# Shaping a minibinder against a Paenibacillus methyltransferase domain protein

The target, a methyltransferase type 11 domain-containing protein from Paenibacillus: MNYHEIIAAVGEGSAHPGGFQGTLDFMEFIGITPGLRVLEVGCGTGRTACLLAQMGAQVTAMDQSIVMLEKAEQRAQQQQLQIEWIQGNITAIPLRSDTYDAVIAESVTVFTADPVKAFREYHRVLRKGGQVWDRELFQTQPHPALEREMRELYGNLRLPDAAAWMRMLRDAGFQEVRQWRPEPDAAPNGRHNEKGNGGRAIAFDWQNAWDPYRIIDLEALQDPAVGTFFRENEAFLQRYRNHLSYGVFLAQKAG

The starting binder, 82 residues long: MDLDRIIEFLAEKSGKYSEEEIREKFESFDSLKEVAKLIFELAIDFSEEDRDELYNIVLEKAKKDPDLRQILADLFLFFYSN

Predicted structure:
């Protein structure tokens, strides 16, 4: 199983830097208004899409994986949430131009070979004055083995630095490009106030880790390769903790 | 939900509470979240071998009990994401 197949099989809903707490912190910072028309791209098993719907947004959520969308639909049905689900590719979004108030991406744009093309599609589907919010991991300094180990874990990708992410947003036509980041002591794995990558505090934040609507394949829970992947993923983040950071890149379509 | 084997194992390996104390706490809880939280707190310092054994105990019960399936999923990610 590759990375995305493992995430789908275990029903993980917060597979991005900052975890679900990071999502909650950003939603509090940005201020989700009831009725806001939001497109989430790369919605995975739908945890963020469901959160947005609970906050009163009009949510459209897209993923390329049918397996992800099937689990996301079940998650929403269990919570009696109304969400529009779309199968699609972020470089050719099957939705109308000038429609959404916001486009949200959490750790999906990095997986395309052409991030600028994806950002142009985010720009296209936004109404004038609409915003993109793209949460991404980025390199803070080069390391010779970093990209090789990322490819081994996650498949083919290159990891931009922060300036490159911001430049690609500008190349796609966005304005007012900036980076938002949670408090400096936030860990890349989404644990508030934890020190060091891969460390665990005794005060594990169950409010944000608990996911009662997770749809999980029991066979995945029995497969030792799945547990091995998660241990290797944690070891990777710890090994490169001084070469990696994350943030939300924010930009606006001209009015 | 049958928690007897889980309670026995948690008491033996954590050393924080007796079986009776853990059973009383579980019986007092109104939610699966509180049950899962206590299991996590008692297992946080377990060796890899003890975590694997706890996991297998819960997995066997989860085949027949949907509530334990949700607890198992979050315990799995806790045990294998550190």
């Amino acid at each position: 199983m590759n990375y995305h197949e493992i995430i789908a099989a275990v029903g993980e809903g917060s597979a991005h830097p900052g975890g679900f707490q990071g999502t909650l912190d950003f939603m509090e910072f940005i201020g989700i208004t009831p009725g806001l028309r939001v497109l989430e791209v790369g919605c995975g098993t739908g945890r963020t899409a469901c959160l947005l719907a609970q906050m009163g947004a009009q949510v459209t959520a897209m993923d390329q994986s049918i397996v992800m969308l099937e689990k996301a639909e079940q998650r929403a049905q269990q919570q009696q949430l109304q969400i529009e689900w779309i199968q699609g590719n972020i470089t050719a979004i099957p939705l109308r131009s000038d429609t959404y108030d916001a486009v949200i991406a959490e750790s999906v744009t990095v997986f395309t070979a052409d991030p600028v093309k994806a950002f142009r599609e985010y720009h296209r589907v936004l109404r004038k004055g609409g915003q993109v919010w793209d949460r991404e991991l980025f390199q803070t300094q080069p390391h010779p083995a970093l990209e090789r180990e990322m490819r081994e874990l996650y498949g083919n990708l290159r990891l931009p630095d922060a300036a490159a992410w911001m430049r690609m947003l500008r190349d796609a036509g966005f304005q007012e490009v900036r980076q938002w980041r949670p408090e400096p002591d936030a860990a890349p794995n989404g644990r508030h106030n934890e020190k060091g990558n891969g460390g665990r505090a005794i005060a594990f934040d169950w409010q944000n880790a608990w996911d009662p609507y997770r749809i999980i394949d029991l066979e995945a829970l029995q497969d030792p390769a799945v547990g091995t992947f998660f241990r290797e993923n944690e070891a990777f983040l710890q090994r490169y903790r001084n070469h990696l950071s994350y943030g939300v890149f924010l930009a606006q379509k001209a009015g | 939900m049958d928690l007897d084997r889980i309670i026995e194992f948690l008491a033996e390996k954590s050393g924080k509470y007796s079986e009776e104390e853990i059973r009383e706490k579980f019986e007092s809880f109104d939610s699966l979240k509180e049950v899962a939280k206590l299991i996590f707190e008692l297992a946080i310092d377990f060796s890899e071998e003890d975590r694997d054994e706890l996991y297998n105990i819960v997995l066997e019960k989860a085949k027949k009990d949907p509530d334990l399936r949700q607890i198992l999923a979050d315990l799995f990610l806790f045990f294998y994401s550190n």

## The site

The target presents a loop carrying F204, W206 and W210, beside a helical surface that includes L218, L221 and F230. Binder helix 3 lies against the loop, helix 4 meets the helical surface, and helix 5 spans both.

All structures and binding outcomes here are computed predictions, not measurements. Each round mutates the parent, the best design so far, and is compared with it.

## Helix 5 and its neighbours

Round 1 changes I to F at position 71, F to W at 76 and L to F at 77. Predicted affinity declines. In the parent, F76 rests against target L221, V226, G227 and F230, and L77 against F230. Larger rings may crowd this surface, but the variant has no reliable modelled placement to confirm it.

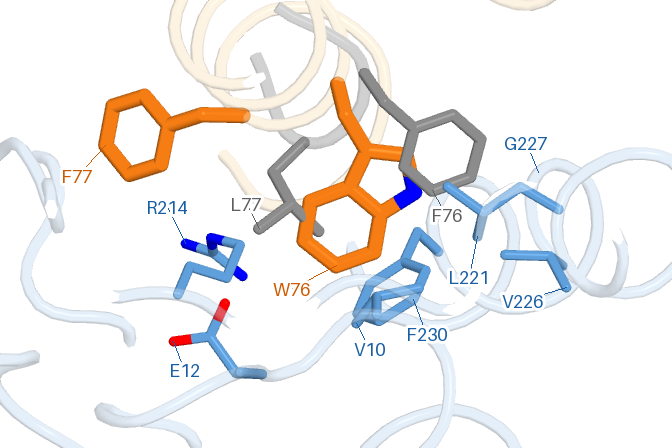
F to W at 76 and L to F at 77 near target L221, V226 and F230, with old side chains gray, new ones orange and target residues blue. Here and below, any dashes link polar atoms that lie close in one sampled model; a bond that most other predictions lack is treated as absent in the text.

Round 2 changes Y to L at position 55, L to K at 77 and F to S at 78. Under these mutations, the modelled interaction is disfavoured. They remove the hydroxyl suited to Y55's hydrogen bond with the target L221 backbone and make helix 5 more polar. The pose is too uncertain to assign blame.

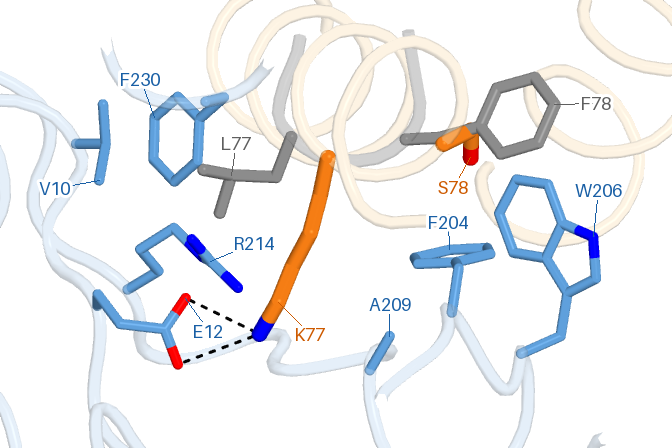
L to K at 77 and F to S at 78 near target F204, W206 and F230.

Should round 3 change L to I at position 32, F to L at 78 and Y to Q at 80, recognition is expected to deteriorate. The parent's L32 touches target W210, while Y80 lies on target G227 and R231 and forms a backbone hydrogen bond with R231. Losing that flat ring may matter, though again no dependable pose emerges.

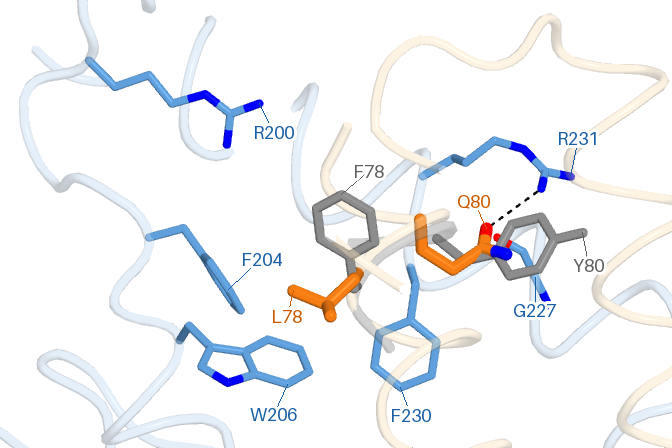
Y to Q at 80 and F to L at 78 near target W206, G227 and R231.

## The target's tryptophan loop

Round 4 changes Q to P at position 70, I to V at 71 and D to F at 74. The outcome is a large predicted gain in binding. P70 trades a hydrogen bond to the target R214 backbone for packing on target W210 and P212, and V71 newly reaches W210. F74 replaces a carboxylate beside target W206 and W210 with a ring that also meets F204 and A209. Nonpolar side chains plausibly suit this aromatic loop better, although the credit is shared. All three mutations enter the parent.

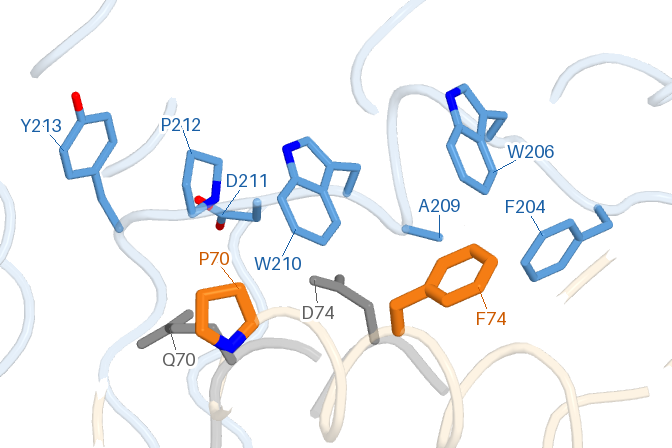
D to F at 74 and Q to P at 70 near target W206, W210 and P212.

Round 5 changes K to F at position 33, D to E at 50 and R to A at 69. Predicted affinity falls. F33 touches the same target tryptophans as the lysine, and position 50 stays outside the interface. Alanine cannot reach target L218 as R69's long chain does, and V71 loses target W210, so reduced packing is a possible cause.

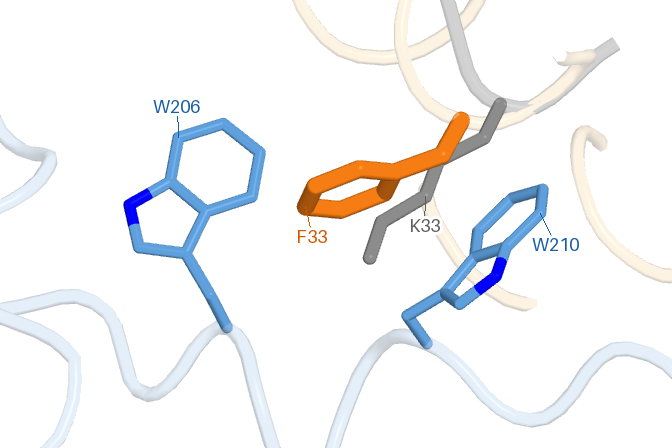
K to F at 33 beside target W206 and W210.

Round 6 changes F to Y at position 9 and L to K at 77. The modelled interaction is essentially unaffected, and the parent stays. Position 9 makes no steady contact. K77 keeps target A209 and forms a salt bridge with target E12, but also approaches the positive target R214. Attraction and repulsion may cancel.

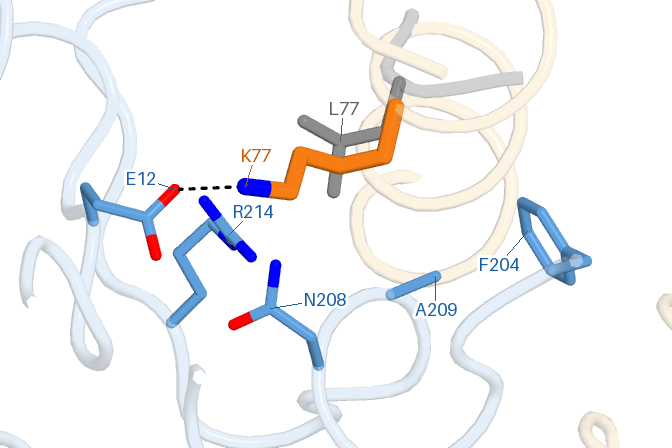
L to K at 77 near target E12, A209 and R214.

## Around target F204 and F230

Should round 7 change F to I at position 40 and S to T at 81, recognition is predicted to improve. I40 gives up target F204, and T81 only grazes the surface where serine touches target F230. Elsewhere, however, L77 gains target F230, F78 gains W206 and Y80 gains G227. Helix 5 may seat better, even as K33 and K37 lose target W206. Both mutations are carried forward.

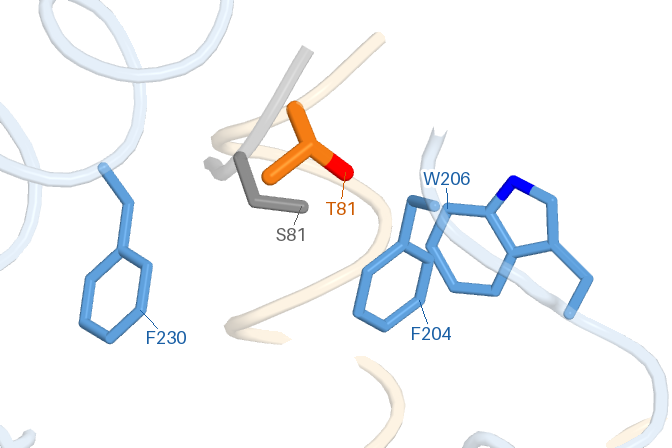
S to T at 81 near target F204, W206 and F230.

Round 8 changes L to F at position 59, F to I at 76 and Y to F at 80. The result is a large loss of predicted binding. F59 adds target L218, but I76 retains only L221 from the phenylalanine's patch, and F80 loses its packing on target R231 while keeping the backbone bond. The binder shifts, and Y55 and L72 leave target L221. A short, branched residue probably underfills the space at 76.

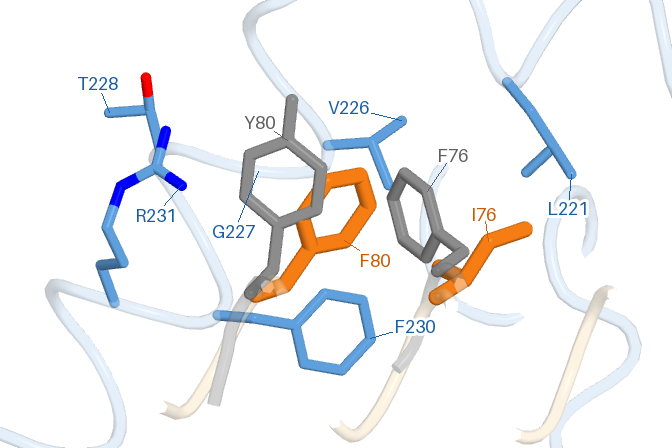
Y to F at 80 and F to I at 76 near target L221, F230 and R231.

Round 9 changes A to Q at position 62, K to M at 63 and F to S at 78. Predicted affinity drops sharply. The parent's A62 and K63 merely brush target L218, whereas F78 lies against target W206. Serine cannot replace that aromatic surface, a plausible cost that remains uncertain because the variant finds no convincing pose.

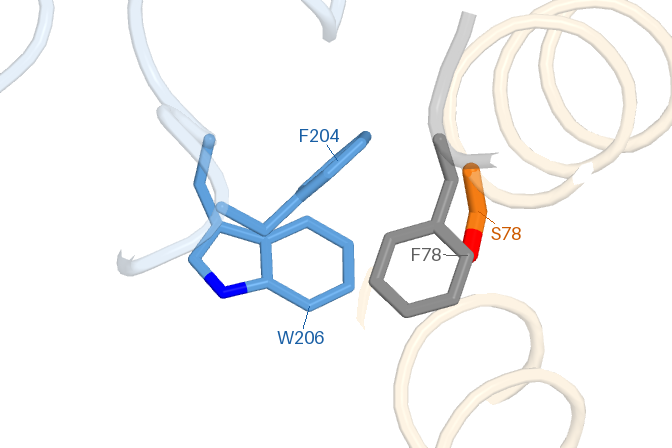
F to S at 78 near target F204 and W206.

Round 10 changes L to F at position 72, F to L at 76 and L to I at 77. The modelled interaction is strongly disfavoured. F72 adds target L218 and I77 preserves target F204 and F230, but L76 only skims target L221 and V226, and F78 loses target W206. A new salt bridge from D45 to target R200 apparently cannot compensate.

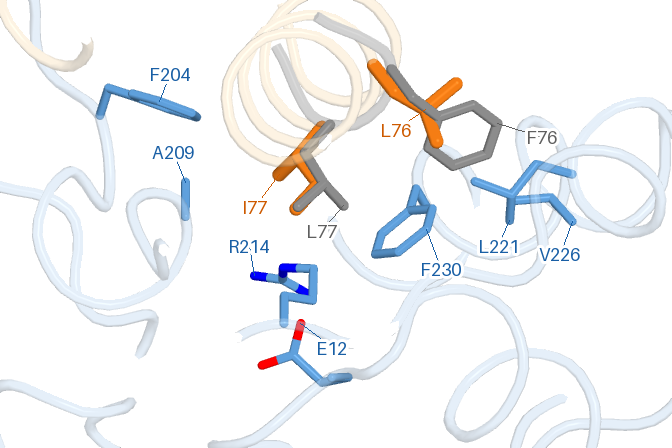
L to I at 77 and F to L at 76 near target F204, L221 and F230.

## The flanking helices and the end of helix 5

Should round 11 change Y to M at position 17, I to V at 44 and Y to L at 55, recognition is expected to improve. None of the new side chains steadily touches the target. The hydrogen bond from position 55 to target L221 disappears, while A73 gains target R214. These contacts do not readily explain the gain. All three mutations join the parent.

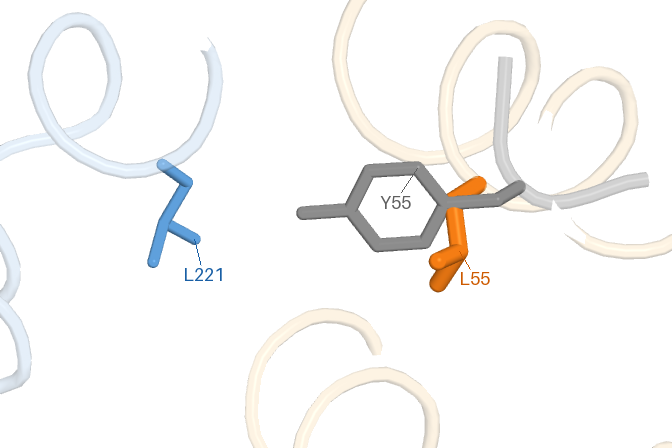
Y to L at 55 near target L221.

Round 12 changes K to F at position 33, L to V at 59 and F to I at 79. The outcome is a loss of predicted binding. F33 keeps target W210, V59 keeps target Q222, and I79 grazes target R231. The binder shifts, bringing F74 and F78 onto target F204 but separating A73 from target I216 and T81 from F204.

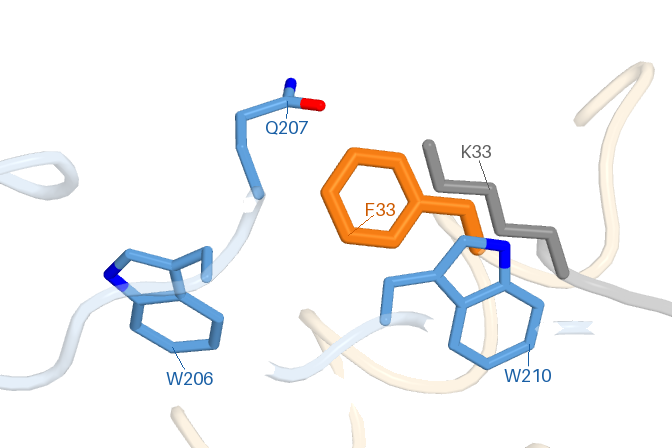
K to F at 33 near target W206, Q207 and W210.

Round 13 changes K to F at position 33, F to I at 79 and N to S at 82. Predicted affinity shows no real departure from the parent, which is retained. A73 and T81 lose the same contacts, but K37 gains a salt bridge to target E194 and I40 reaches target W206. The comparison suggests that V59 hurts in round 12, unless S82, lightly touching target A203, compensates here.

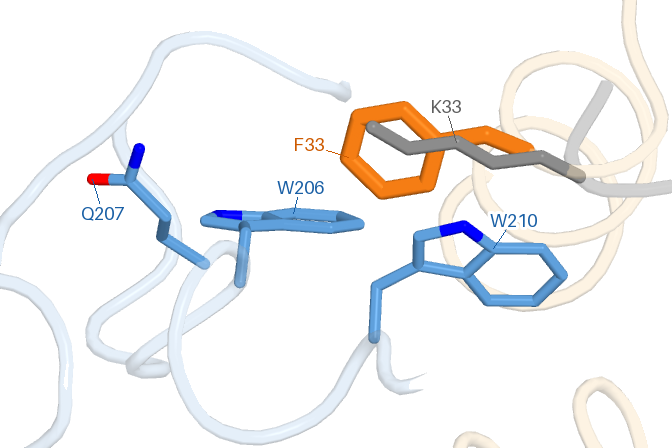
K to F at 33 with target W206, Q207 and W210.

Round 14 changes P to K at position 70, L to K at 72 and Y to I at 80. Under this variant, interaction is predicted to be strongly disfavoured. Charges replace nonpolar residues facing target W210, P212 and L221, and the ring over target G227 and R231 is removed. Any of these could be costly, and no trustworthy pose distinguishes them.

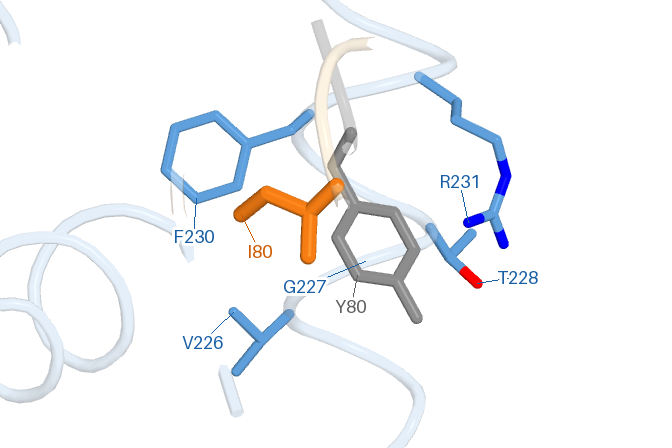
Y to I at 80 near target G227, F230 and R231.

Should round 15 change K to R at position 37, R to K at 69 and F to L at 76, predicted recognition deteriorates greatly. R37 gains target W206 and a salt bridge to target E194, and K69 holds target L218. L76, however, loses target V226, G227 and F230. As in rounds 8 and 10, a smaller residue at 76 is the likely liability.

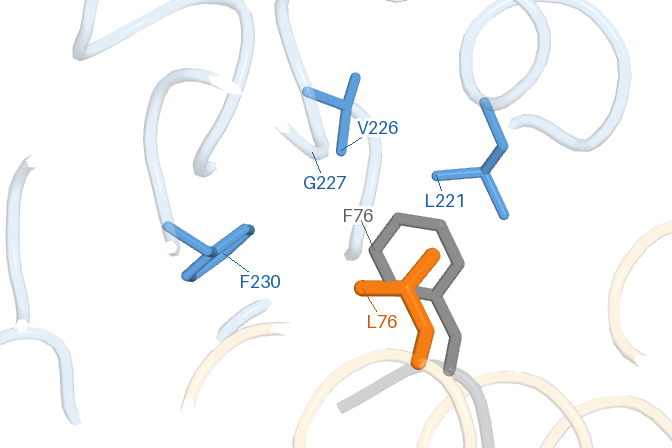
F to L at 76 near target L221, V226, G227 and F230.

Round 16 changes K to I at position 63, T to E at 81 and N to Q at 82. The outcome is a large predicted loss of binding. I63 remains peripheral. E81 exchanges target F204 and E234 for F230 and a hydrogen bond involving backbone with R191, while Q82 bonds to the target A203 backbone. The binder shifts and A73 loses target I216. A carboxylate may be unwelcome near the acidic target E234.

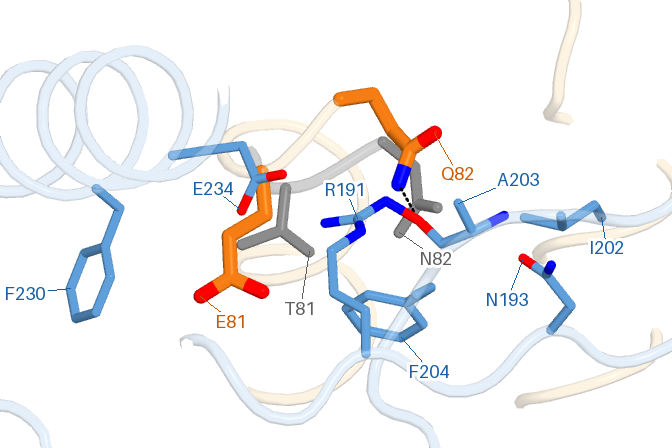
T to E at 81 and N to Q at 82 near target R191, A203 and E234.

## The assembled interface

The best design is the round 11 variant, which combines the mutations of rounds 4, 7 and 11. It has a confidently modelled interface and far better predicted binding than the start.

Its sequence: MDLDRIIEFLAEKSGKMSEEEIREKFESFDSLKEVAKLIIELAVDFSEEDRDELLNIVLEKAKKDPDLRPVLAFLFLFFYTN

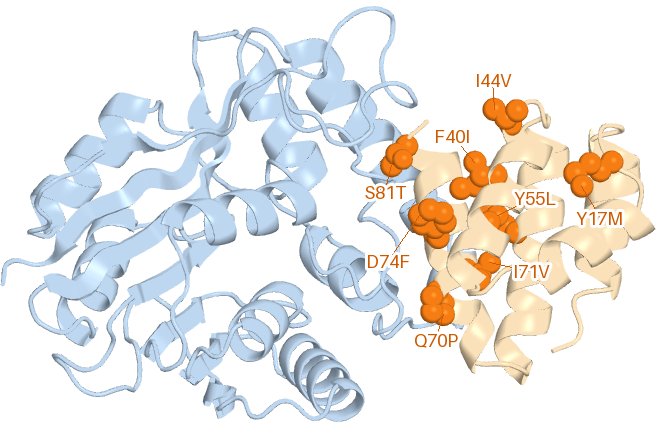
The final complex, with the target pale blue, the binder pale orange and side chains that differ from the start as orange spheres.

The predictions favour a largely nonpolar helix 5 bridging the target's loop and helical surface. Against target W206, W210 and P212, they favour P70, V71 and F74 together, supported by L32, K33 and F78. On the helical side, the favoured design uses the long R69 against target L218, L72 against L221, F76 across L221, V226, G227 and F230, and Y80 over G227 and R231. A73 sits by target I216, while L77 and the small, neutral T81 meet target F204.

They argue against shrinking F76 or removing the rings at 78 and 80, and more tentatively against enlarging F76 or placing charges at 70, 72 and 81, although every such mutation comes with others. Position 77 can tolerate lysine, and the hydrogen bond from 55 is dispensable. Added salt bridges at the rim bring no net predicted gain in these variants, so aromatic packing at the centre comes first.